Mutating a minibinder against a PadR-family regulator

Our target was a DNA-binding transcriptional regulator of the PadR family from Bacteroidota, possibly just one domain of it.

Target sequence: MSSSKLLKGSLATIVLRLLEENDRMYGYEITQKVKELTAGEFKITEGALYPTLHKLEAEGLLTTETQPVDGRVRKYYSLTKEGNAAARSKVTELEEFIISLQKVLNPKLGLG

Starting binder: DDDDDDEEELYERFFRRMEETYLAVKRAMRERGDEKNIEKVILAAFRKLAREFGISEELYVGMPDSVIEKYLQ

Here is the predicted structure of the unmutated complex.
């Protein structure tokens, strides 16, 4: 539960990274990939994910395509050119933030 | 920051209401013996809910993924 709140601050970067590694994904697919990569420790809710997807699309970082699947319609997300550049930049920023946090939480790890 | 929290809370309530609506409509229609129209009525209820929340129908596109995963697959 509290893990989901900690993940919230990084969700945009996580989405961009996943879409950088995958050609396209729909929302559920994104939630399942995070669950898989974290061995079930983190769960992303639709309420957290979809506003993030909307924001990234509005910023021009994502594009969307709808496709019929088994009699239902599914919305797929992919990175734009700008999205690919943002993914690299934001992942670097997050990595640097994690390193800084590690220094605060364990000062003996501050040299890396 | 308050704006981001308000928006997320709106969407959290919306998706929670969608699941509740799905279950309530399904139960009510089964009690009436009208199972063949369940999906049609549910989709209409979702459109009404989206209008009440001011959320575009493009966001969820028919059935939300969570409903599909929990109840339809």

Every structure and every effect on binding described here came from computation, and none from experiment.

1. L59F, applied to the starting binder, yielded about the same predicted binding. The starting design had no reliable placement on the target, whereas Phe59, in the binder's third helix, lay against the target's Tyr50 and His54. Aromatic rings pair readily, but this pairing brought no clear benefit, and the starting design remained our parent sequence.

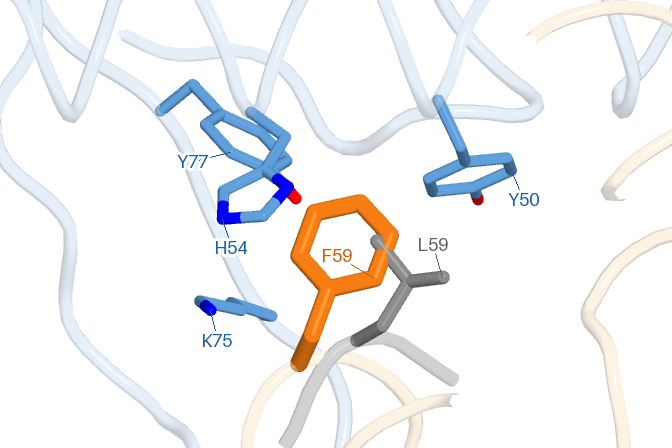
L59F beside the target's Tyr50, His54, Lys75 and Tyr77, with the old side chain gray, the new one orange and target residues blue. Throughout, dashed lines are the polar contacts of just the one model drawn; the text follows the consensus of the predictions, so the two can differ.

2. The complex between the target and the E7R, E8R, D65S variant was predicted to be weaker than the parent's. These mutations removed three negative charges from the binder's first and third helices and added two positive ones. Neither version docked convincingly, so we had no contacts to explain the loss.

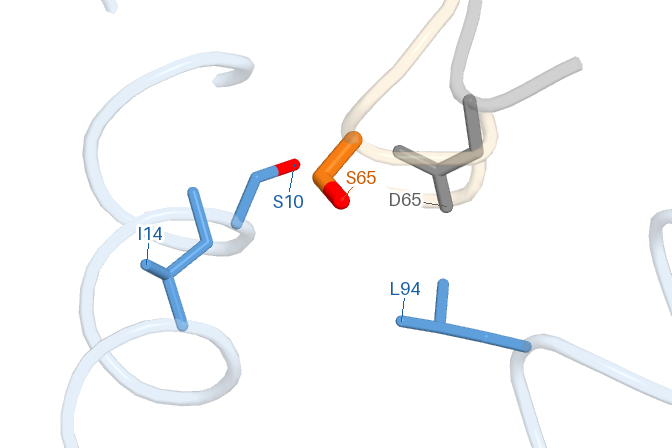
D65S near the target's Ser10, Ile14 and Leu94, with the old binder laid onto the new pose.

3. It seemed that E8D, placed in the parent sequence, was inconsequential for predicted binding. It kept the charge in the first helix while shortening the side chain by one carbon, and the binder's position stayed uncertain.

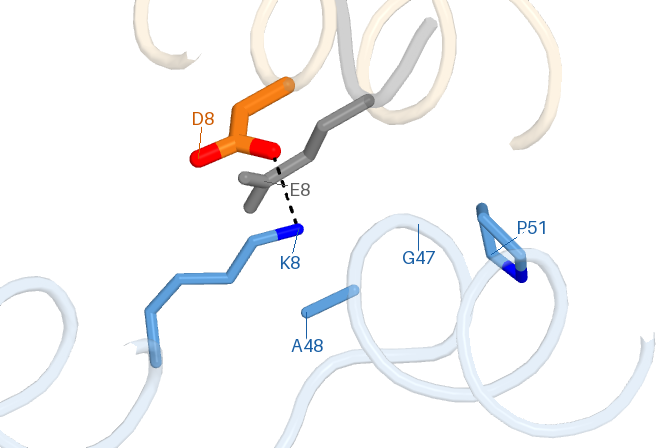
E8D with the target's Lys8, Gly47, Ala48 and Pro51.

4. The F15Y, D65L, L72M variant was a weaker predicted binder than the parent. It added a hydroxyl in the first helix, replaced an acid with a hydrophobic group in the third, and put a flexible methionine in the tail. With no trustworthy complex before or after, we could not single out a cause.

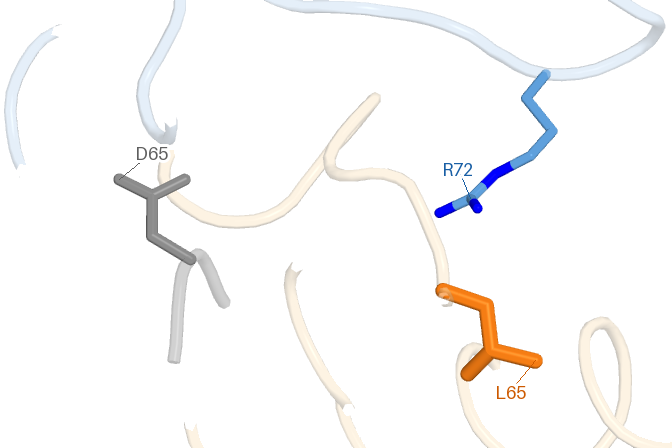
D65L near the target's Arg72, with the old binder laid onto the new pose.

5. I55M, E57I and L59A together were a predicted loss for binding. They altered the loop before the binder's third helix and the start of that helix, removing a charge and trimming Leu59 to a methyl group. Again the docking was too uncertain to tell us why.

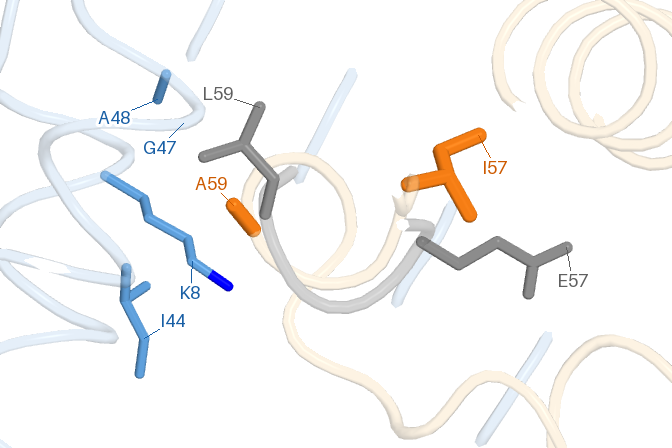
L59A and E57I with the target's Lys8, Ile44, Gly47 and Ala48, the old binder laid onto the new pose.

6. E12D, applied to the parent, yielded an equivalent binder in the prediction. Glu12 had no dependable contacts to compare, but Asp12, in the first helix, hydrogen-bonded to the target's Thr45 and to the backbone of its Gly47. A carboxylate suits such donors, yet these bonds gave no clear advantage, and we kept the parent.

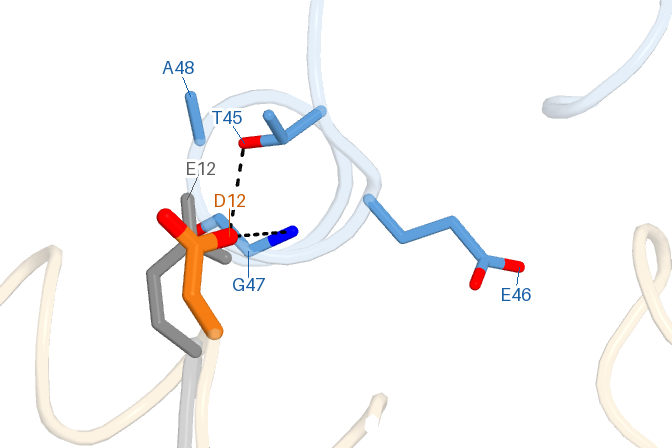
E12D with the target's Thr45, Glu46, Gly47 and Ala48.

7. The complex with the E8R, F15N, D65S variant was modelled as less tight than the parent's, and its arrangement remained unresolved. All three candidates that removed Asp65 had now fared worse, which hinted at a role for that acid, although each carried other mutations.

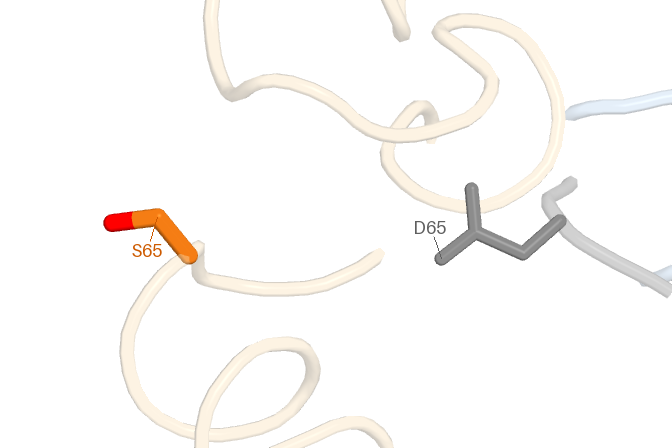
D65S with the old binder laid onto the new pose and no target residue close enough to draw.

8. D5N appeared to make no difference to computed binding. Asn5, near the binder's amino terminus, formed no lasting contact with the target, consistent with a peripheral position where an amide could stand in for an acid.

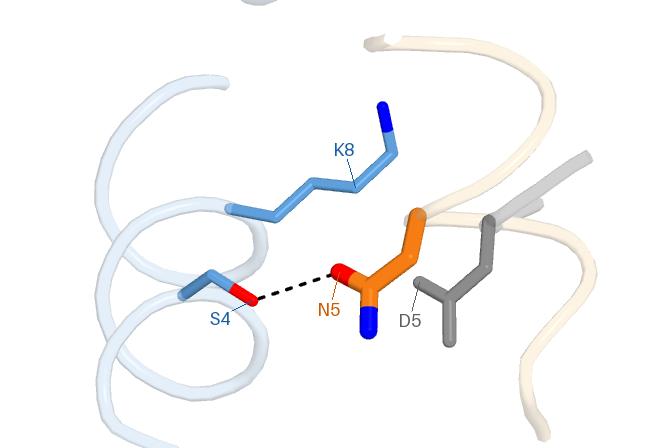
D5N with the target's Ser4 and Lys8.

9. The L72F variant was predicted to bind much like the parent. Where the leucine had no settled partner, the binder's Phe72 rested against the target's Arg72 and hydrogen-bonded to it through its own backbone. A ring is a reasonable neighbor for arginine, but this tail contact did not earn the mutation a place.

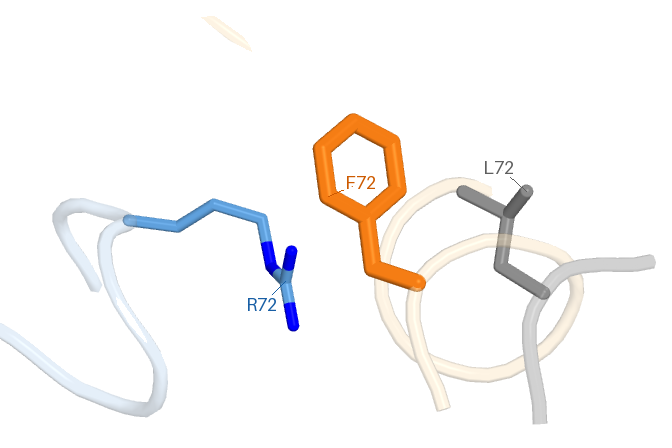
L72F in the binder beside the target's Arg72.

10. L59R was a large predicted gain for binding, and this candidate became the parent sequence. The binder now had a defined placement, with Arg59 in the third helix lying against the target's His54. Phenylalanine had reached that histidine too without helping, so contact alone did not explain the gain. Perhaps a long side chain with a charged tip suited this polar site better than a purely hydrophobic one.

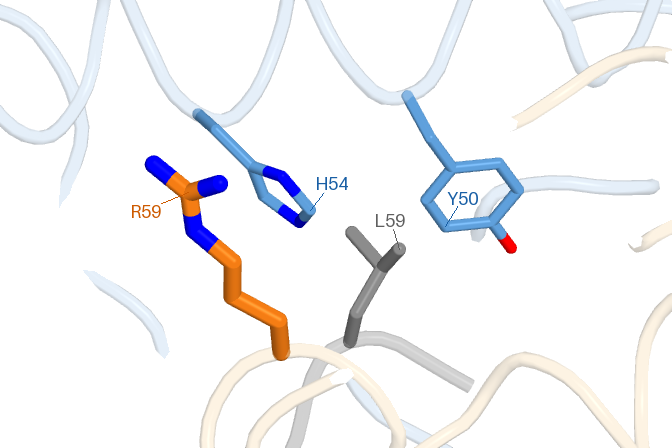
L59R with the target's Tyr50 and His54.

11. E7Y, G62W and S66W, applied to the new parent, yielded a far looser predicted binder. In the parent, Glu7 touched the target's Pro51, Gly62 grazed its Tyr50, Val73 and Lys75, and Ser66 hydrogen-bonded to its Tyr50 and the backbone of its Tyr28. With three large rings installed, the defined complex was gone. The tryptophans may have crowded the third helix off the target, though we could not separate their effects from that of Tyr7.

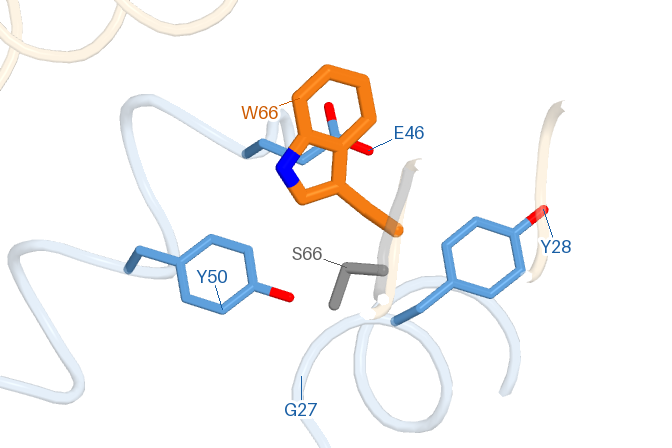
S66W with the target's Gly27, Tyr28, Glu46 and Tyr50.

12. The complex with the L43N variant was predicted to hold about as tightly as the parent's. Leu43, in the second helix, had only brushed the target's Gly71 and Arg72; Asn43 hydrogen-bonded to the Gly71 backbone. Elsewhere the binder's Glu8, Asp65 and Ser66 gained contacts with the target's Gly47, Tyr26 and Glu46, respectively, while Ser66 lost its bond to Tyr28. These changes apparently balanced out, and the parent stayed.

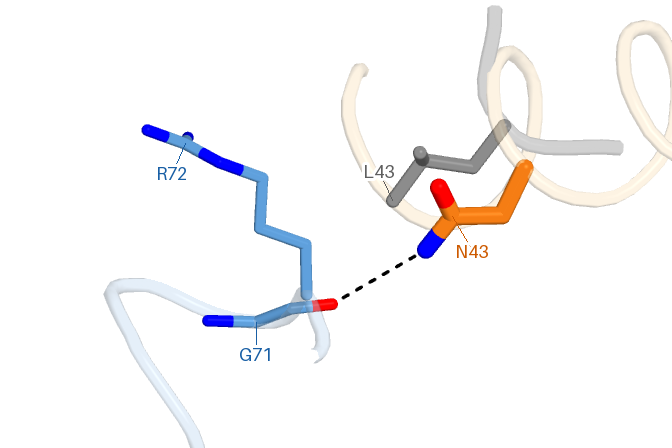
L43N with the target's Gly71 and Arg72.

13. It seemed that E8N, Y11R and L43P, placed together in the parent, were highly unfavorable to predicted binding. The binder's Glu8 had formed a salt bridge with the target's Lys8 and touched Ala48, while Tyr11 had covered the target's Gly47, Tyr50, Pro51 and His54. Leu43 had made only glancing contact. The variant no longer docked reliably. Losing the charge pair, losing the ring or putting proline into a helix could each have been responsible.

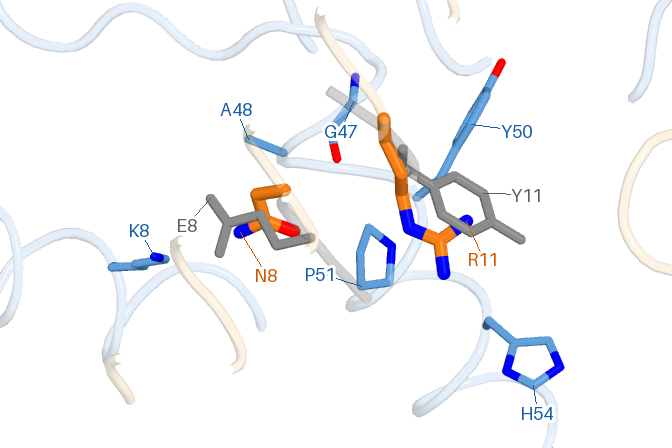
Y11R and E8N with the target's Lys8, Gly47, Ala48, Tyr50, Pro51 and His54.

14. The D5E variant was no different from the parent in predicted binding. Neither acid engaged the target consistently, so the extra carbon presumably had little to act on. We retained Asp5.

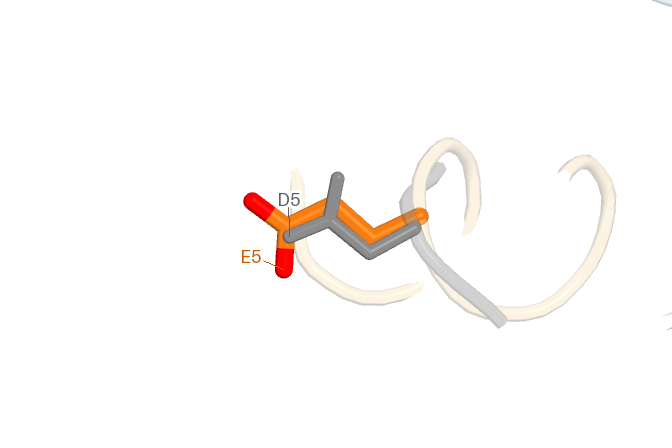
D5E, with no target residue close enough to draw.

15. E8K, M63D and L72D together were a large computed loss for binding, and left the binder without a clear placement. Its Glu8 had paired with the target's Lys8, Met63 had leaned on the target's Tyr50, and Leu72 had just reached the target's Arg72. Setting lysine opposite lysine and a carboxylate against an aromatic ring were both plausible costs, but neither was tested alone.

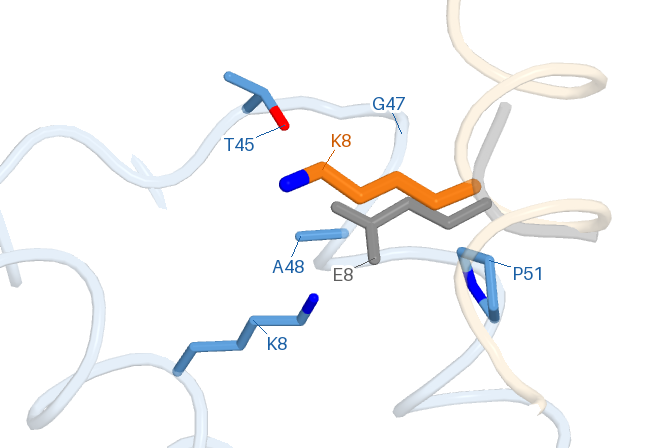
E8K with the target's Lys8, Thr45, Gly47, Ala48 and Pro51.

16. E7D, applied to the parent, yielded a much looser predicted binder. Glu7 in the first helix had rested on the target's Pro51; with Asp7, no dependable complex emerged. The charge was unchanged, so glutamate's longer reach or greater helix propensity may have mattered. Still, one modest contact hardly accounted for so large a drop.

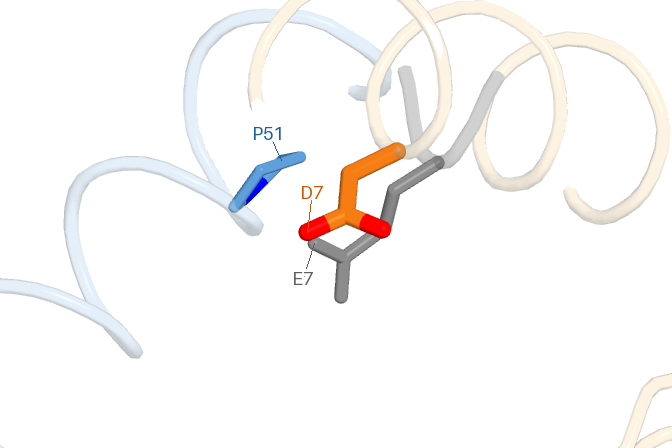
E7D beside the target's Pro51.

17. The complex with the A24R, P64T, I68F variant was predicted to be tighter, and this candidate became the parent sequence. Binder positions 24 and 64 made no persistent target contact before or after, while Phe68 took over from Ile68 against the target's Arg72. Elsewhere Arg59 gained side-chain and backbone hydrogen bonds to His54, and Glu8 reached Gly47. The binder's Tyr11 and Phe15 left Tyr50, and its Glu39 lost a salt bridge to Arg72. A ring against arginine might have helped, as might removing proline from the third helix, but the credit belonged to the three mutations jointly.

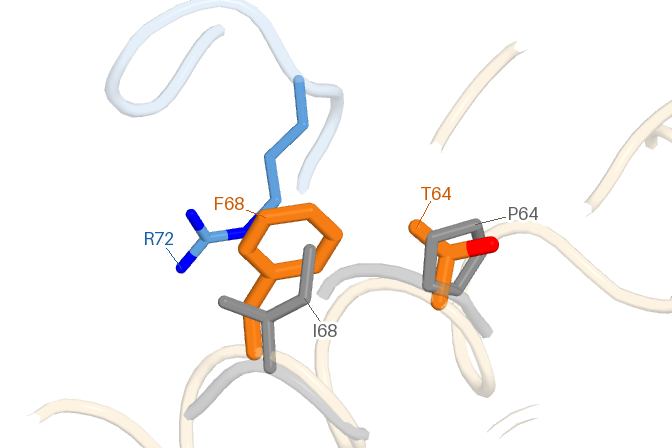
I68F and P64T with the target's Arg72.

18. It seemed that D65N, placed in this parent, was unfavorable to predicted binding. Asp65 in the third helix had formed salt bridges with the target's Arg72 and Arg74. Asn65 still touched Arg74 and hydrogen-bonded to the target's Val73 backbone, but could form neither bridge. The binder's Glu69 also lost its bridge to Arg72, and Arg59 lost a hydrogen bond to His54; new contacts from Glu39 to Arg72 and Glu69 to Tyr26 did not compensate. Since size hardly changed, we inferred that the charge mattered, in keeping with the earlier candidates carrying Ser65 or Leu65.

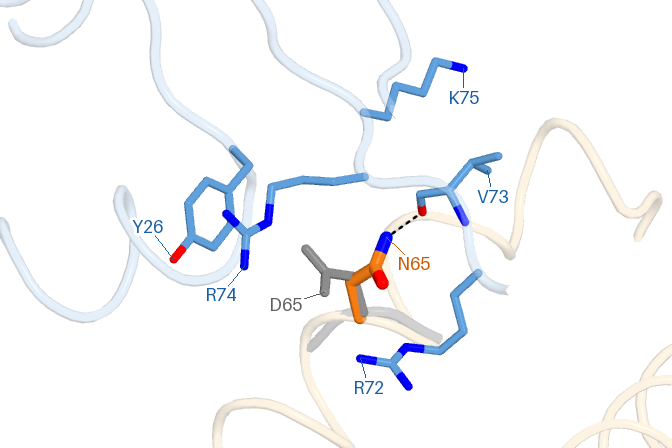
D65N with the target's Tyr26, Arg72, Val73, Arg74 and Lys75.

19. The L43N variant of this newer parent was about its equal in predicted binding. Asn43 again replaced a faint leucine contact with a hydrogen bond to the backbone of the target's Gly71, while the binder's Arg59 lost a hydrogen bond to His54. We kept Leu43.

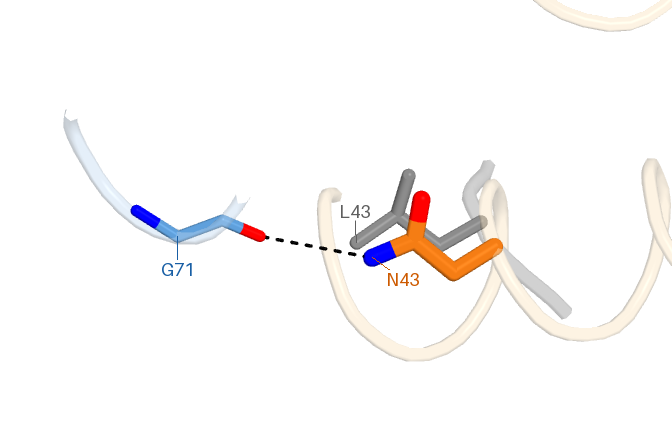
L43N beside the target's Gly71.

The best design was therefore candidate 17, carrying A24R, L59R, P64T and I68F. It had a confidently modelled interface and far better predicted binding than the starting binder.

Final sequence: DDDDDDEEELYERFFRRMEETYLRVKRAMRERGDEKNIEKVILAAFRKLAREFGISEERYVGMTDSVFEKYLQ

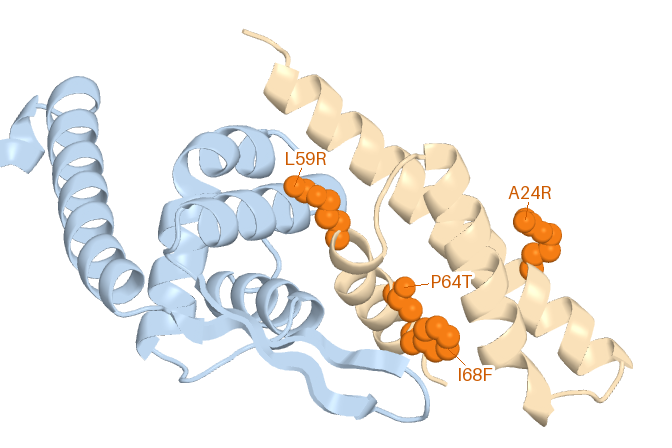
The whole final complex, with the target pale blue, the binder pale orange and the side chains that differ from the start as orange spheres.

What did this target want? The predictions favored a binder that engaged it mainly through the first and third helices. In the third, they favored arginine at position 59 against the target's His54, and acids facing its Arg72 and Arg74: Asp65, supported by a single mutation, and Glu69, supported only by its contacts. Between 59 and 69, the small Gly62 and Ser66 hydrogen-bonded to the target's Tyr50, Met63 lay against that ring, and Phe68 met the target's Arg72.

In the first helix, the predictions favored glutamate over aspartate at position 7, beside the target's Pro51. The modelled interface also used an acid at 8 for the target's Lys8, an aromatic ring at 11 over Gly47, Pro51 and His54, and a hydrogen-bond acceptor at 12 for Thr45. The substitutions tried at binder positions 5 and 43 mattered little, apart from a proline at 43 whose own effect was unresolved.

The clearest things to avoid were shortening Glu7 and neutralizing Asp65. On the weaker evidence of combined mutations, the predictions also disfavored bulky rings at 62 and 66, a positive charge at 8, an acid at 63 and loss of the ring at 11.